Side-chain substitutions in a nanobody against a replication protein O domain

The nanobody covered a helical surface of the bacteriophage lambda Replication protein O N-terminal domain-containing protein, where aromatic and aliphatic side chains lay among charged ones. All structures and effects on binding were computed, and none was measured.

Target: MDKLRILKEFERLAFGDTLETDEIRLYLLLLAYCREAKGGEITYRTVKDALGEGFSPARFKQACLRLSSNNLIKVVSPPLNRITVGDFSLVYRIFPYAKKQR

Starting nanobody: EVQLVESGGGLVQAGESLRLSCAASGSIFSLNIMGWYRQPPGKQREGVAAIFSSGGTYYAESVKGRFAISKANAKNTVYLQMNSLRPEDTAVYYCKVTDIGGAYWGQGTQVTVSS

Predicted structure:
């Protein structure tokens, strides 16, 4: 899978100020951990280590919600509304089709 | 720690060109966004151009067709070619790099365009 194609919709949204720093940094991290099948798994500990201790579960949840609502990722597990503490692994997919209705 | 150093600013006449450079020291993740912002006198800082690790480039409407952003991956350096400069392009130009590790800003380089 060519990561260049996946990046195009993200780039458009990031330049257009739709995404904030939290979403941008998280997306870049998720892309780095993405497997060839357009998905990945990352522990929240790894997220905190990469993005900093201030990247709380609440900030993580919000960033995931915004990335998902813009069709940039799909959260496979856990359900985002069940994220309350920092002991979980995110299973996710990255979509190249985030803005088809344009 | 990542530090950004801008260069290439100066005083030029309207219609002339300048090329800005921004060199990043330290380690930057290969997935990154490099860009240029500017702050005109007495105004808020505004986005000018960005280049993504993919090679994708994006521009503010006011500079499309006149400015070109590019980068040298081996040097962690981003460039802004500014053609057909106008007095309203007068500003302090700032380099910005965003990657997983953070968002980093340069200290700025003055560009002054006289009529």
């Amino acid at each position: 899978m060519d990561k260049l194609r996946i990046l195009k919709e993200f780039e458009r949204l990031a330049f257009g100020d739709t995404l904030e720093t939290d979403e941008i940094r998280l997306y870049l991290l998720l892309l780095a951990y993405c497997r060839e099948a357009k998905g990945g798994e990352i522990t929240y500990r790894t997220v905190k280590d990469a993005l900093g201790e201030g990247f709380s579960p609440a900030r993580f949840k919000q960033a995931c919600l915004r990335l998902s609502s813009n069709n940039l990722i799909k959260v496979v597990s856990p359900p985002l509304n069940r994220i309350t503490v920092g002991d979980f692994s995110l299973v996710y997919r990255i979509f190249p089709y985030a803005k088809k209705q344009r | 720690e990542v530090q950004l150093v801008e260069s290439g600013g100066g005083l030029v006449q309207a219609g002339e060109s300048l090329r800005l450079s921004c060199a990043a020291s330290g380690s930057i993740f290969s997935l990154n966004i490099m860009g240029w912002y500017r702050q005109p006198p007495g105004k808020q800082r505004e986005g000018v151009a960005a280049i993504f690790s993919s090679g994708g480039t994006y521009y503010a409407e006011s500079v499309k067709g006149r400015f070109a952003i590019s980068k040298a991956n081996a040097k962690n350096t981003v460039y802004l070619q500014m053609n057909s400069l106008r007095p309203e392009d007068t500003a302090v130009y700032y380099c910005k790099v965003t990657d997983i590790g953070g968002a980093y800003w340069g200290q700025g380089t003055q560009v002054t365009v006289s009529s």

Residues are numbered sequentially along each chain, not by an antibody scheme. At the start, the nanobody's CDR2 loop lay against target Glu11, Arg12, Ala14 and Phe15. CDR1 met target Phe10, Leu31 and Ala32, while CDR3 reached target Arg25, Leu28, Leu29 and Ala50. Each round was built on the running best and compared with it. All substitutions were in the nanobody.

Round 1. Changing leucine 31 to asparagine and phenylalanine 52 to tryptophan sharply decreased predicted affinity. Leu31 in CDR1 had rested on target Leu31 and Ala32, and Phe52 in CDR2 on target Glu11 and Ala14. The variant could not be placed reliably, so either lost hydrophobic surface or added bulk may have been responsible.

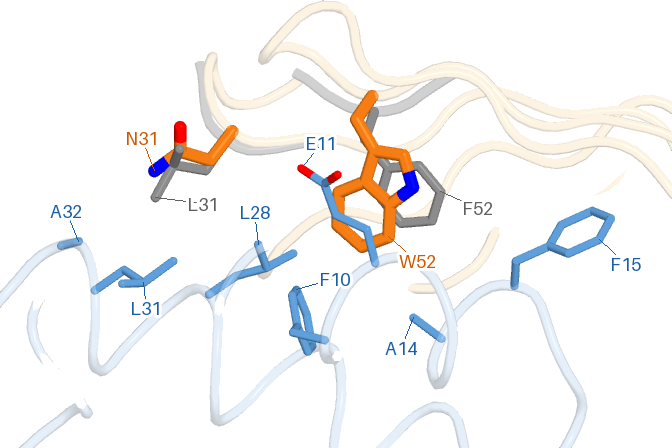
Leucine 31 to asparagine and phenylalanine 52 to tryptophan near target Glu11, Ala14, Leu31 and Ala32, with old side chains gray, new ones orange and target residues blue. Each close-up shows one of several predicted models, with close polar atoms joined by dashes; the text goes by what most predictions agree on, which may be fewer bonds.

Round 2. Substituting tyrosine 59 to aspartate and glycine 101 to lysine was predicted to be harmful. Position 59 in CDR2 still only grazed target Phe15, and position 101 in CDR3 kept its backbone hydrogen bond to target Arg25. Nanobody Tyr58 even gained a hydrogen bond to the backbone of target Lys8. The contacts did not explain the loss, although a lysine near Arg25 could have been repelled.

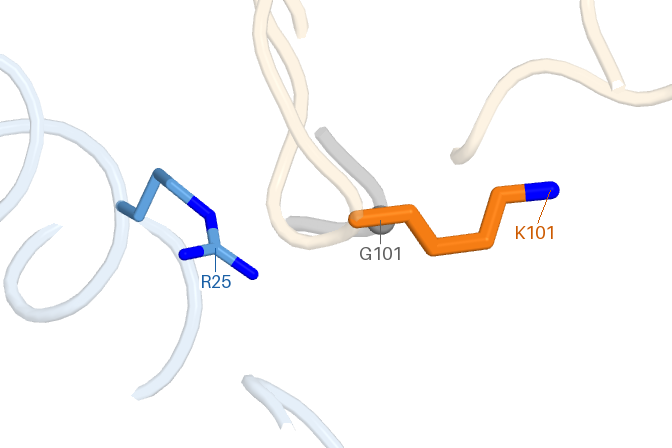
Glycine 101 to lysine beside target Arg25.

Round 3. With tyrosine 58 changed to arginine, predicted affinity increased. In CDR2, the tyrosine had hydrogen-bonded to target Glu11 and packed against Glu11, Arg12 and Phe15. Arginine kept the Arg12 and Phe15 contacts and bonded instead to the backbone of target Lys8, while nanobody Ile100 lost its packing with target Ala50. A long side chain ending in hydrogen-bond donors plausibly suited this site, and the variant became the running best.

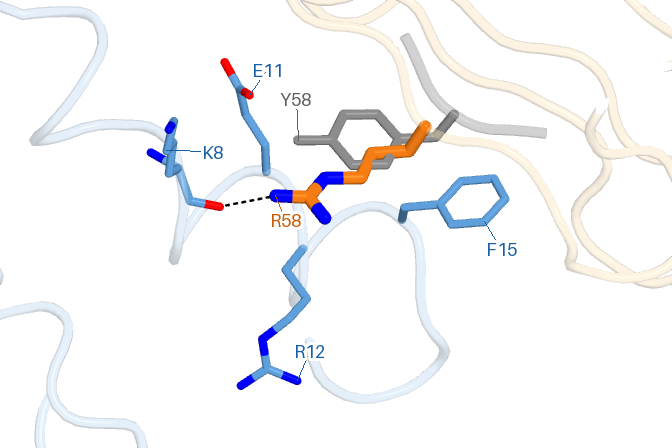
Tyrosine 58 to arginine among target Lys8, Glu11, Arg12 and Phe15.

Round 4. The variant combining leucine 31 to tryptophan with aspartate 99 to leucine was expected to be a weaker binder. Tryptophan lay against target Leu7 and Leu28 in place of Leu31 and Ala32, perhaps because it was too large for the original spot. Position 99 in CDR3 remained at the fringe of target Arg25 and Leu28. The two effects could not be separated.

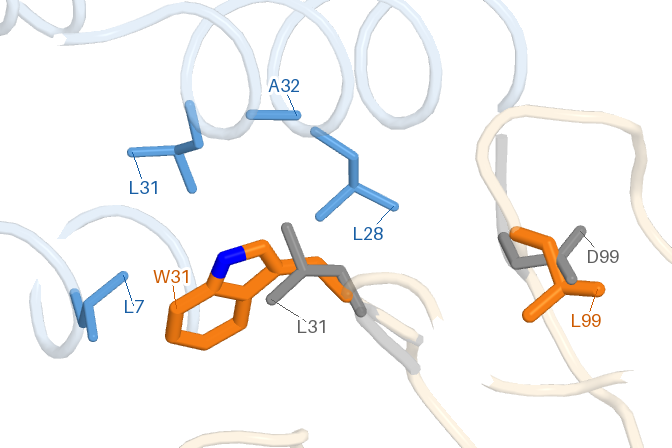
Leucine 31 to tryptophan and aspartate 99 to leucine, with target Leu7, Leu28, Leu31 and Ala32.

Round 5. Lysine 96 to leucine and glycine 101 to glutamine, both in CDR3, were together predicted to be very harmful. The nanobody shifted on the target, and Leu96 met target Phe10, whereas the lysine had lightly touched Thr21. Position 101 had only marginal contact with target Arg25 before and after. Neither substitution could be blamed individually.

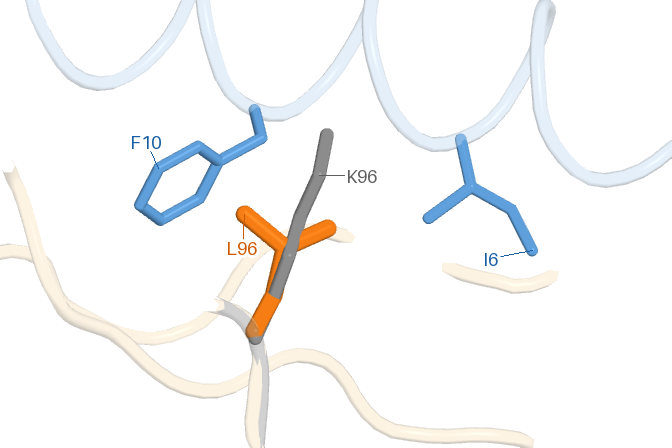
Lysine 96 to leucine near target Ile6 and Phe10, with the old nanobody laid onto the new pose.

Round 6. Changing threonine 98 to isoleucine left predicted affinity about the same. This CDR3 threonine had skimmed target Ile24, Arg25 and Leu28, and isoleucine packed more fully against Ile24. The added hydrophobic contact was apparently not enough, and the running best still carried only Arg58.

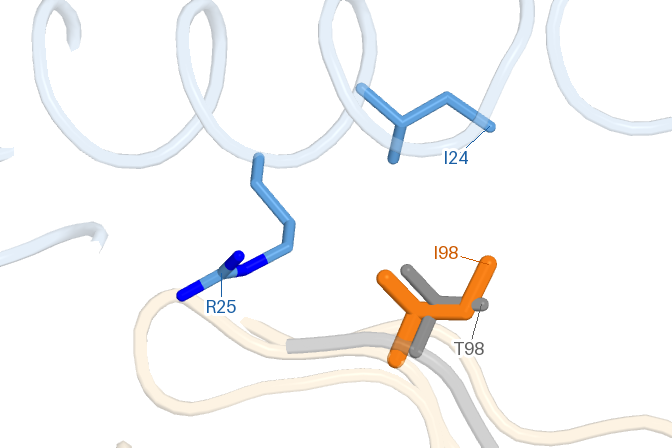
Threonine 98 to isoleucine beside target Ile24 and Arg25.

Round 7. Pairing threonine 98 to isoleucine with glycine 101 to proline gave an expected stronger binder. Ile98 now packed against both target Ile24 and Arg25, and Pro101 made a backbone hydrogen bond to Arg25, which the glycine had only brushed in the running best. Because isoleucine alone had been neutral, the gain pointed to proline, alone or in concert with it. Its ring may have stiffened CDR3 in a suitable shape. Both substitutions joined Arg58 in the running best.

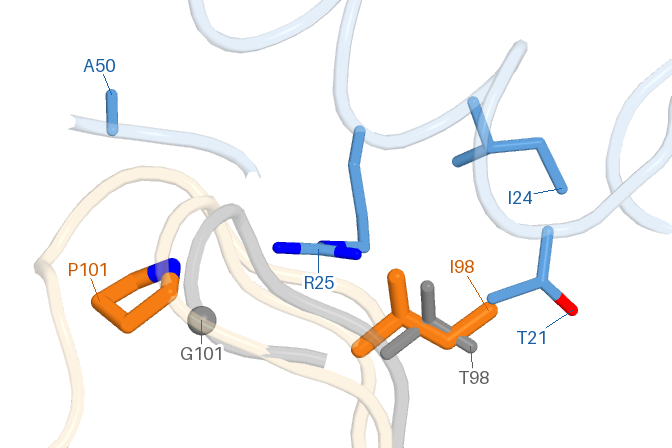
Threonine 98 to isoleucine and glycine 101 to proline, with target Thr21, Ile24, Arg25 and Ala50.

Round 8. After leucine 31 to valine and glycine 56 to asparagine, predicted affinity decreased. The shorter valine touched target Leu28 rather than Leu31 and Ala32. In CDR2, Asn56 packed against and hydrogen-bonded to target Glu11, which glycine had scarcely reached. Either the altered CDR1 packing or the loss of glycine's backbone freedom might have outweighed that bond.

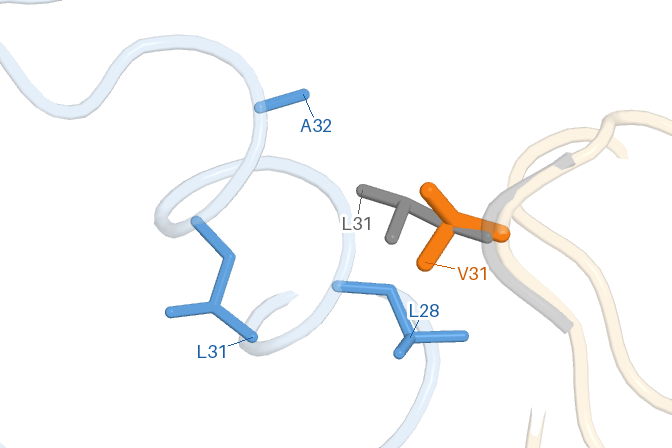
Leucine 31 to valine near target Leu28, Leu31 and Ala32.

Round 9. Alanine 103 to glycine was predicted to be strongly harmful. This CDR3 alanine had hardly touched target Thr21, yet the variant had no dependable binding pose. So slight a contact did not explain the result, and glycine may instead have loosened the loop.

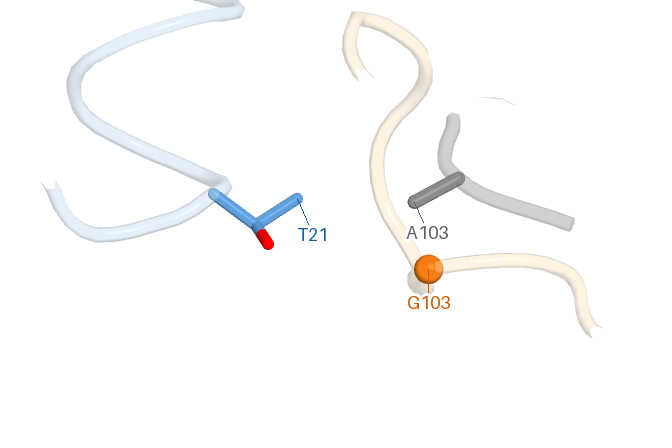
Alanine 103 to glycine near target Thr21, with the variant laid onto the earlier design's pose.

Round 10. On its own, leucine 31 to phenylalanine decreased predicted affinity. The ring kept target Ala32 but exchanged target Leu31 for Leu28. Tryptophan and valine had also lost target Leu31, suggesting that leucine's shape mattered beyond its hydrophobicity.

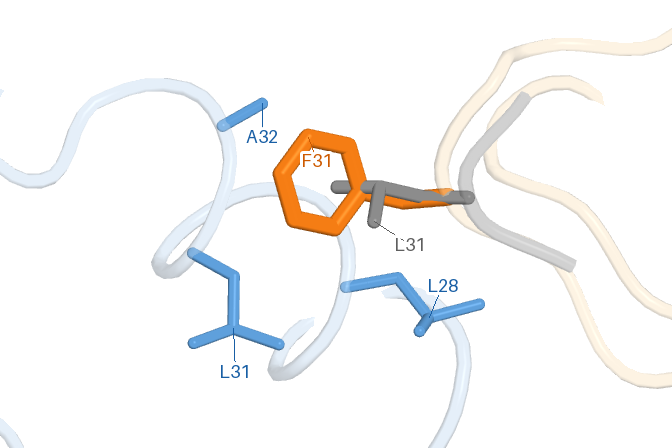
Leucine 31 to phenylalanine near target Leu28, Leu31 and Ala32.

Round 11. Changing alanine 50 to aspartate produced an expected much weaker binder. This CDR2 position still lay against target Phe15, probably a poor neighbor for a negative charge. Nearby, nanobody Phe52 gained contact with target Phe10, and the Thr57 backbone bonded to target Glu11. However, the hydrogen bonds from nanobody Ser54 to target Glu11 and from Arg58 to the target Lys8 backbone disappeared.

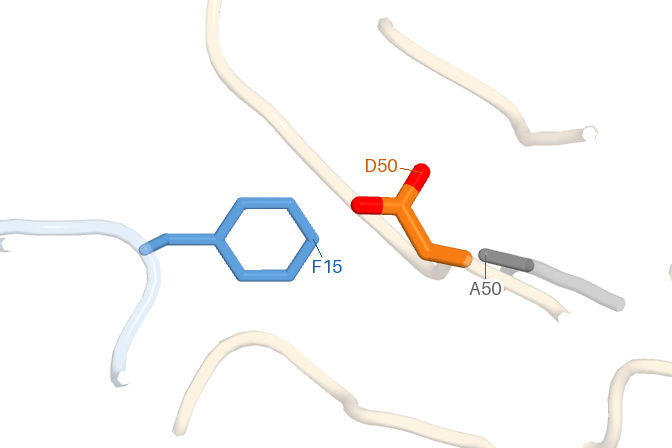
Alanine 50 to aspartate against target Phe15.

Round 12. Predicted affinity decreased greatly with isoleucine 98 to serine. Packing against target Ile24 and Arg25 gave way to glancing contact with Ile24 and Leu28. Threonine had matched isoleucine before Pro101 was present, so the position may have needed a branched side chain of some bulk, which serine lacks.

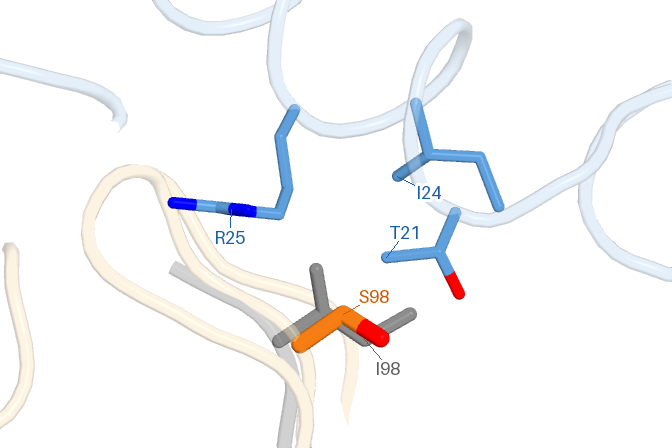
Isoleucine 98 to serine beside target Thr21, Ile24 and Arg25.

Round 13. Phenylalanine 52 to asparagine was predicted to be highly harmful. Asparagine left target Glu11 and Ala14 for Leu7, packing against it and bonding to its backbone. Nanobody Ser54 and Arg58 again lost their hydrogen bonds to the target, suggesting that the phenyl ring had helped seat CDR2.

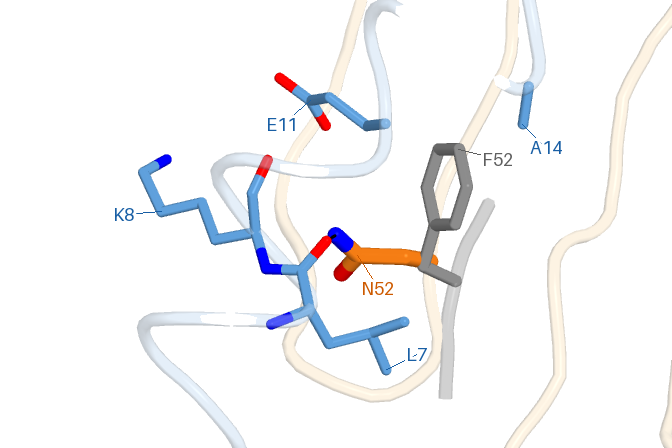
Phenylalanine 52 to asparagine among target Leu7, Lys8, Glu11 and Ala14.

Round 14. With arginine 58 changed to aspartate, the nanobody was expected to be a far weaker binder. Aspartate retained target Phe15 but lost Arg12 and the bond to the Lys8 backbone, and nanobody Ile98 came away from target Arg25. The short acidic side chain could not donate that bond and may have been repelled by target Glu11.

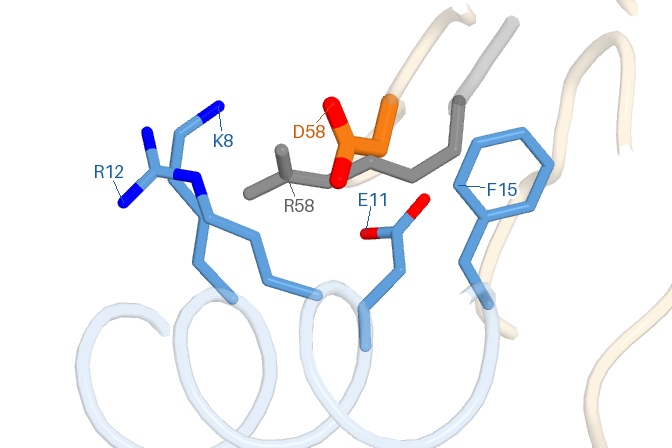
Arginine 58 to aspartate among target Lys8, Glu11, Arg12 and Phe15.

Round 15. Arginine 58 to isoleucine caused a large decrease in predicted affinity. No trustworthy pose emerged to compare with arginine's contacts at target Lys8, Arg12 and Phe15. Like aspartate, isoleucine lacked the reach and side-chain donor shared by arginine and tyrosine, which may explain both losses.

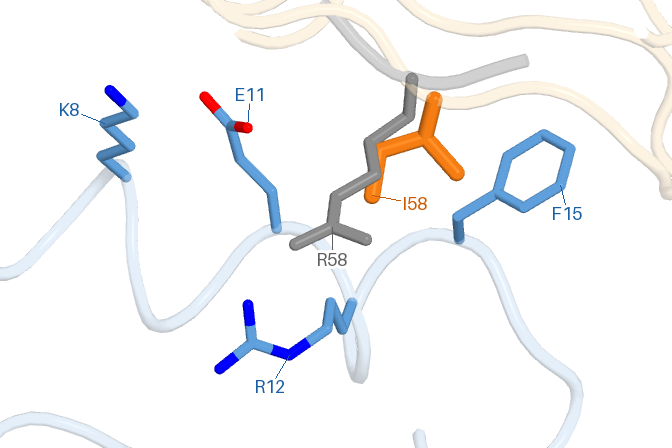
Arginine 58 to isoleucine, with target Lys8, Glu11, Arg12 and Phe15.

Round 16. Changing phenylalanine 52 to leucine was predicted to be severely harmful. Leucine kept target Glu11 and gained Phe10 but lost Ala14, as asparagine had. Hydrophobicity alone thus seemed insufficient, and the size and flatness of the phenyl ring probably mattered.

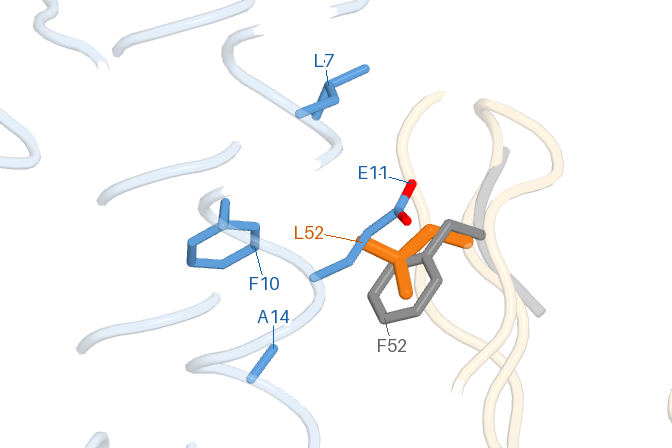
Phenylalanine 52 to leucine among target Leu7, Phe10, Glu11 and Ala14.

The best design overall came from round 7 and carried Arg58, Ile98 and Pro101. It was expected to be a much stronger binder than the starting nanobody, and its interface was modelled with confidence.

Final nanobody: EVQLVESGGGLVQAGESLRLSCAASGSIFSLNIMGWYRQPPGKQREGVAAIFSSGGTRYAESVKGRFAISKANAKNTVYLQMNSLRPEDTAVYYCKVIDIPGAYWGQGTQVTVSS

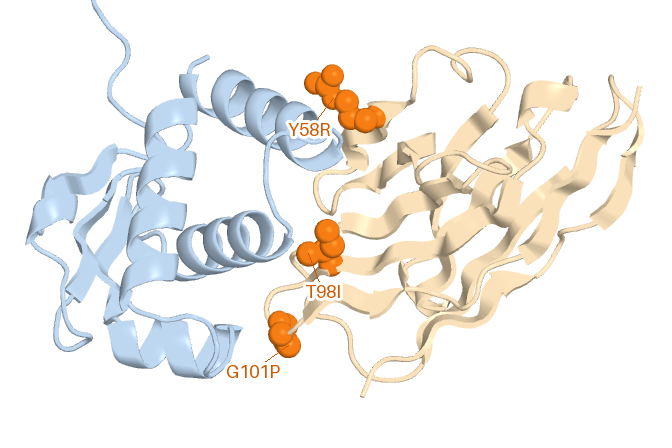
The final complex, with the target pale blue, the nanobody pale orange and side chains that differ from the start as orange spheres.

Against this target, the predictions favored a CDR2 with small, nonpolar Ala50 on target Phe15, aromatic Phe52 on target Glu11 and Ala14, and long, hydrogen-bonding Arg58 across target Lys8, Arg12 and Phe15. In CDR1 they favored leucine at position 31, facing target Leu31 and Ala32. In CDR3 they favored branched Ile98 on target Ile24 and Arg25, rigid Pro101 bonding to Arg25, and alanine at position 103.

Other contacts supported the final model without being tested singly. Nanobody Ile33 met target Phe10, Ser54 bonded to target Glu11, and Lys96 bonded to target Thr21. Nanobody Ile100 packed against target Leu28 and Leu29 and bonded through its backbone to Arg25.

The predictions disfavored aspartate at nanobody positions 50 and 58, isoleucine at 58, smaller side chains at 52, phenylalanine at 31, serine at 98 and glycine at 103. They also gave little reason to pursue a new hydrogen bond at the expense of existing packing.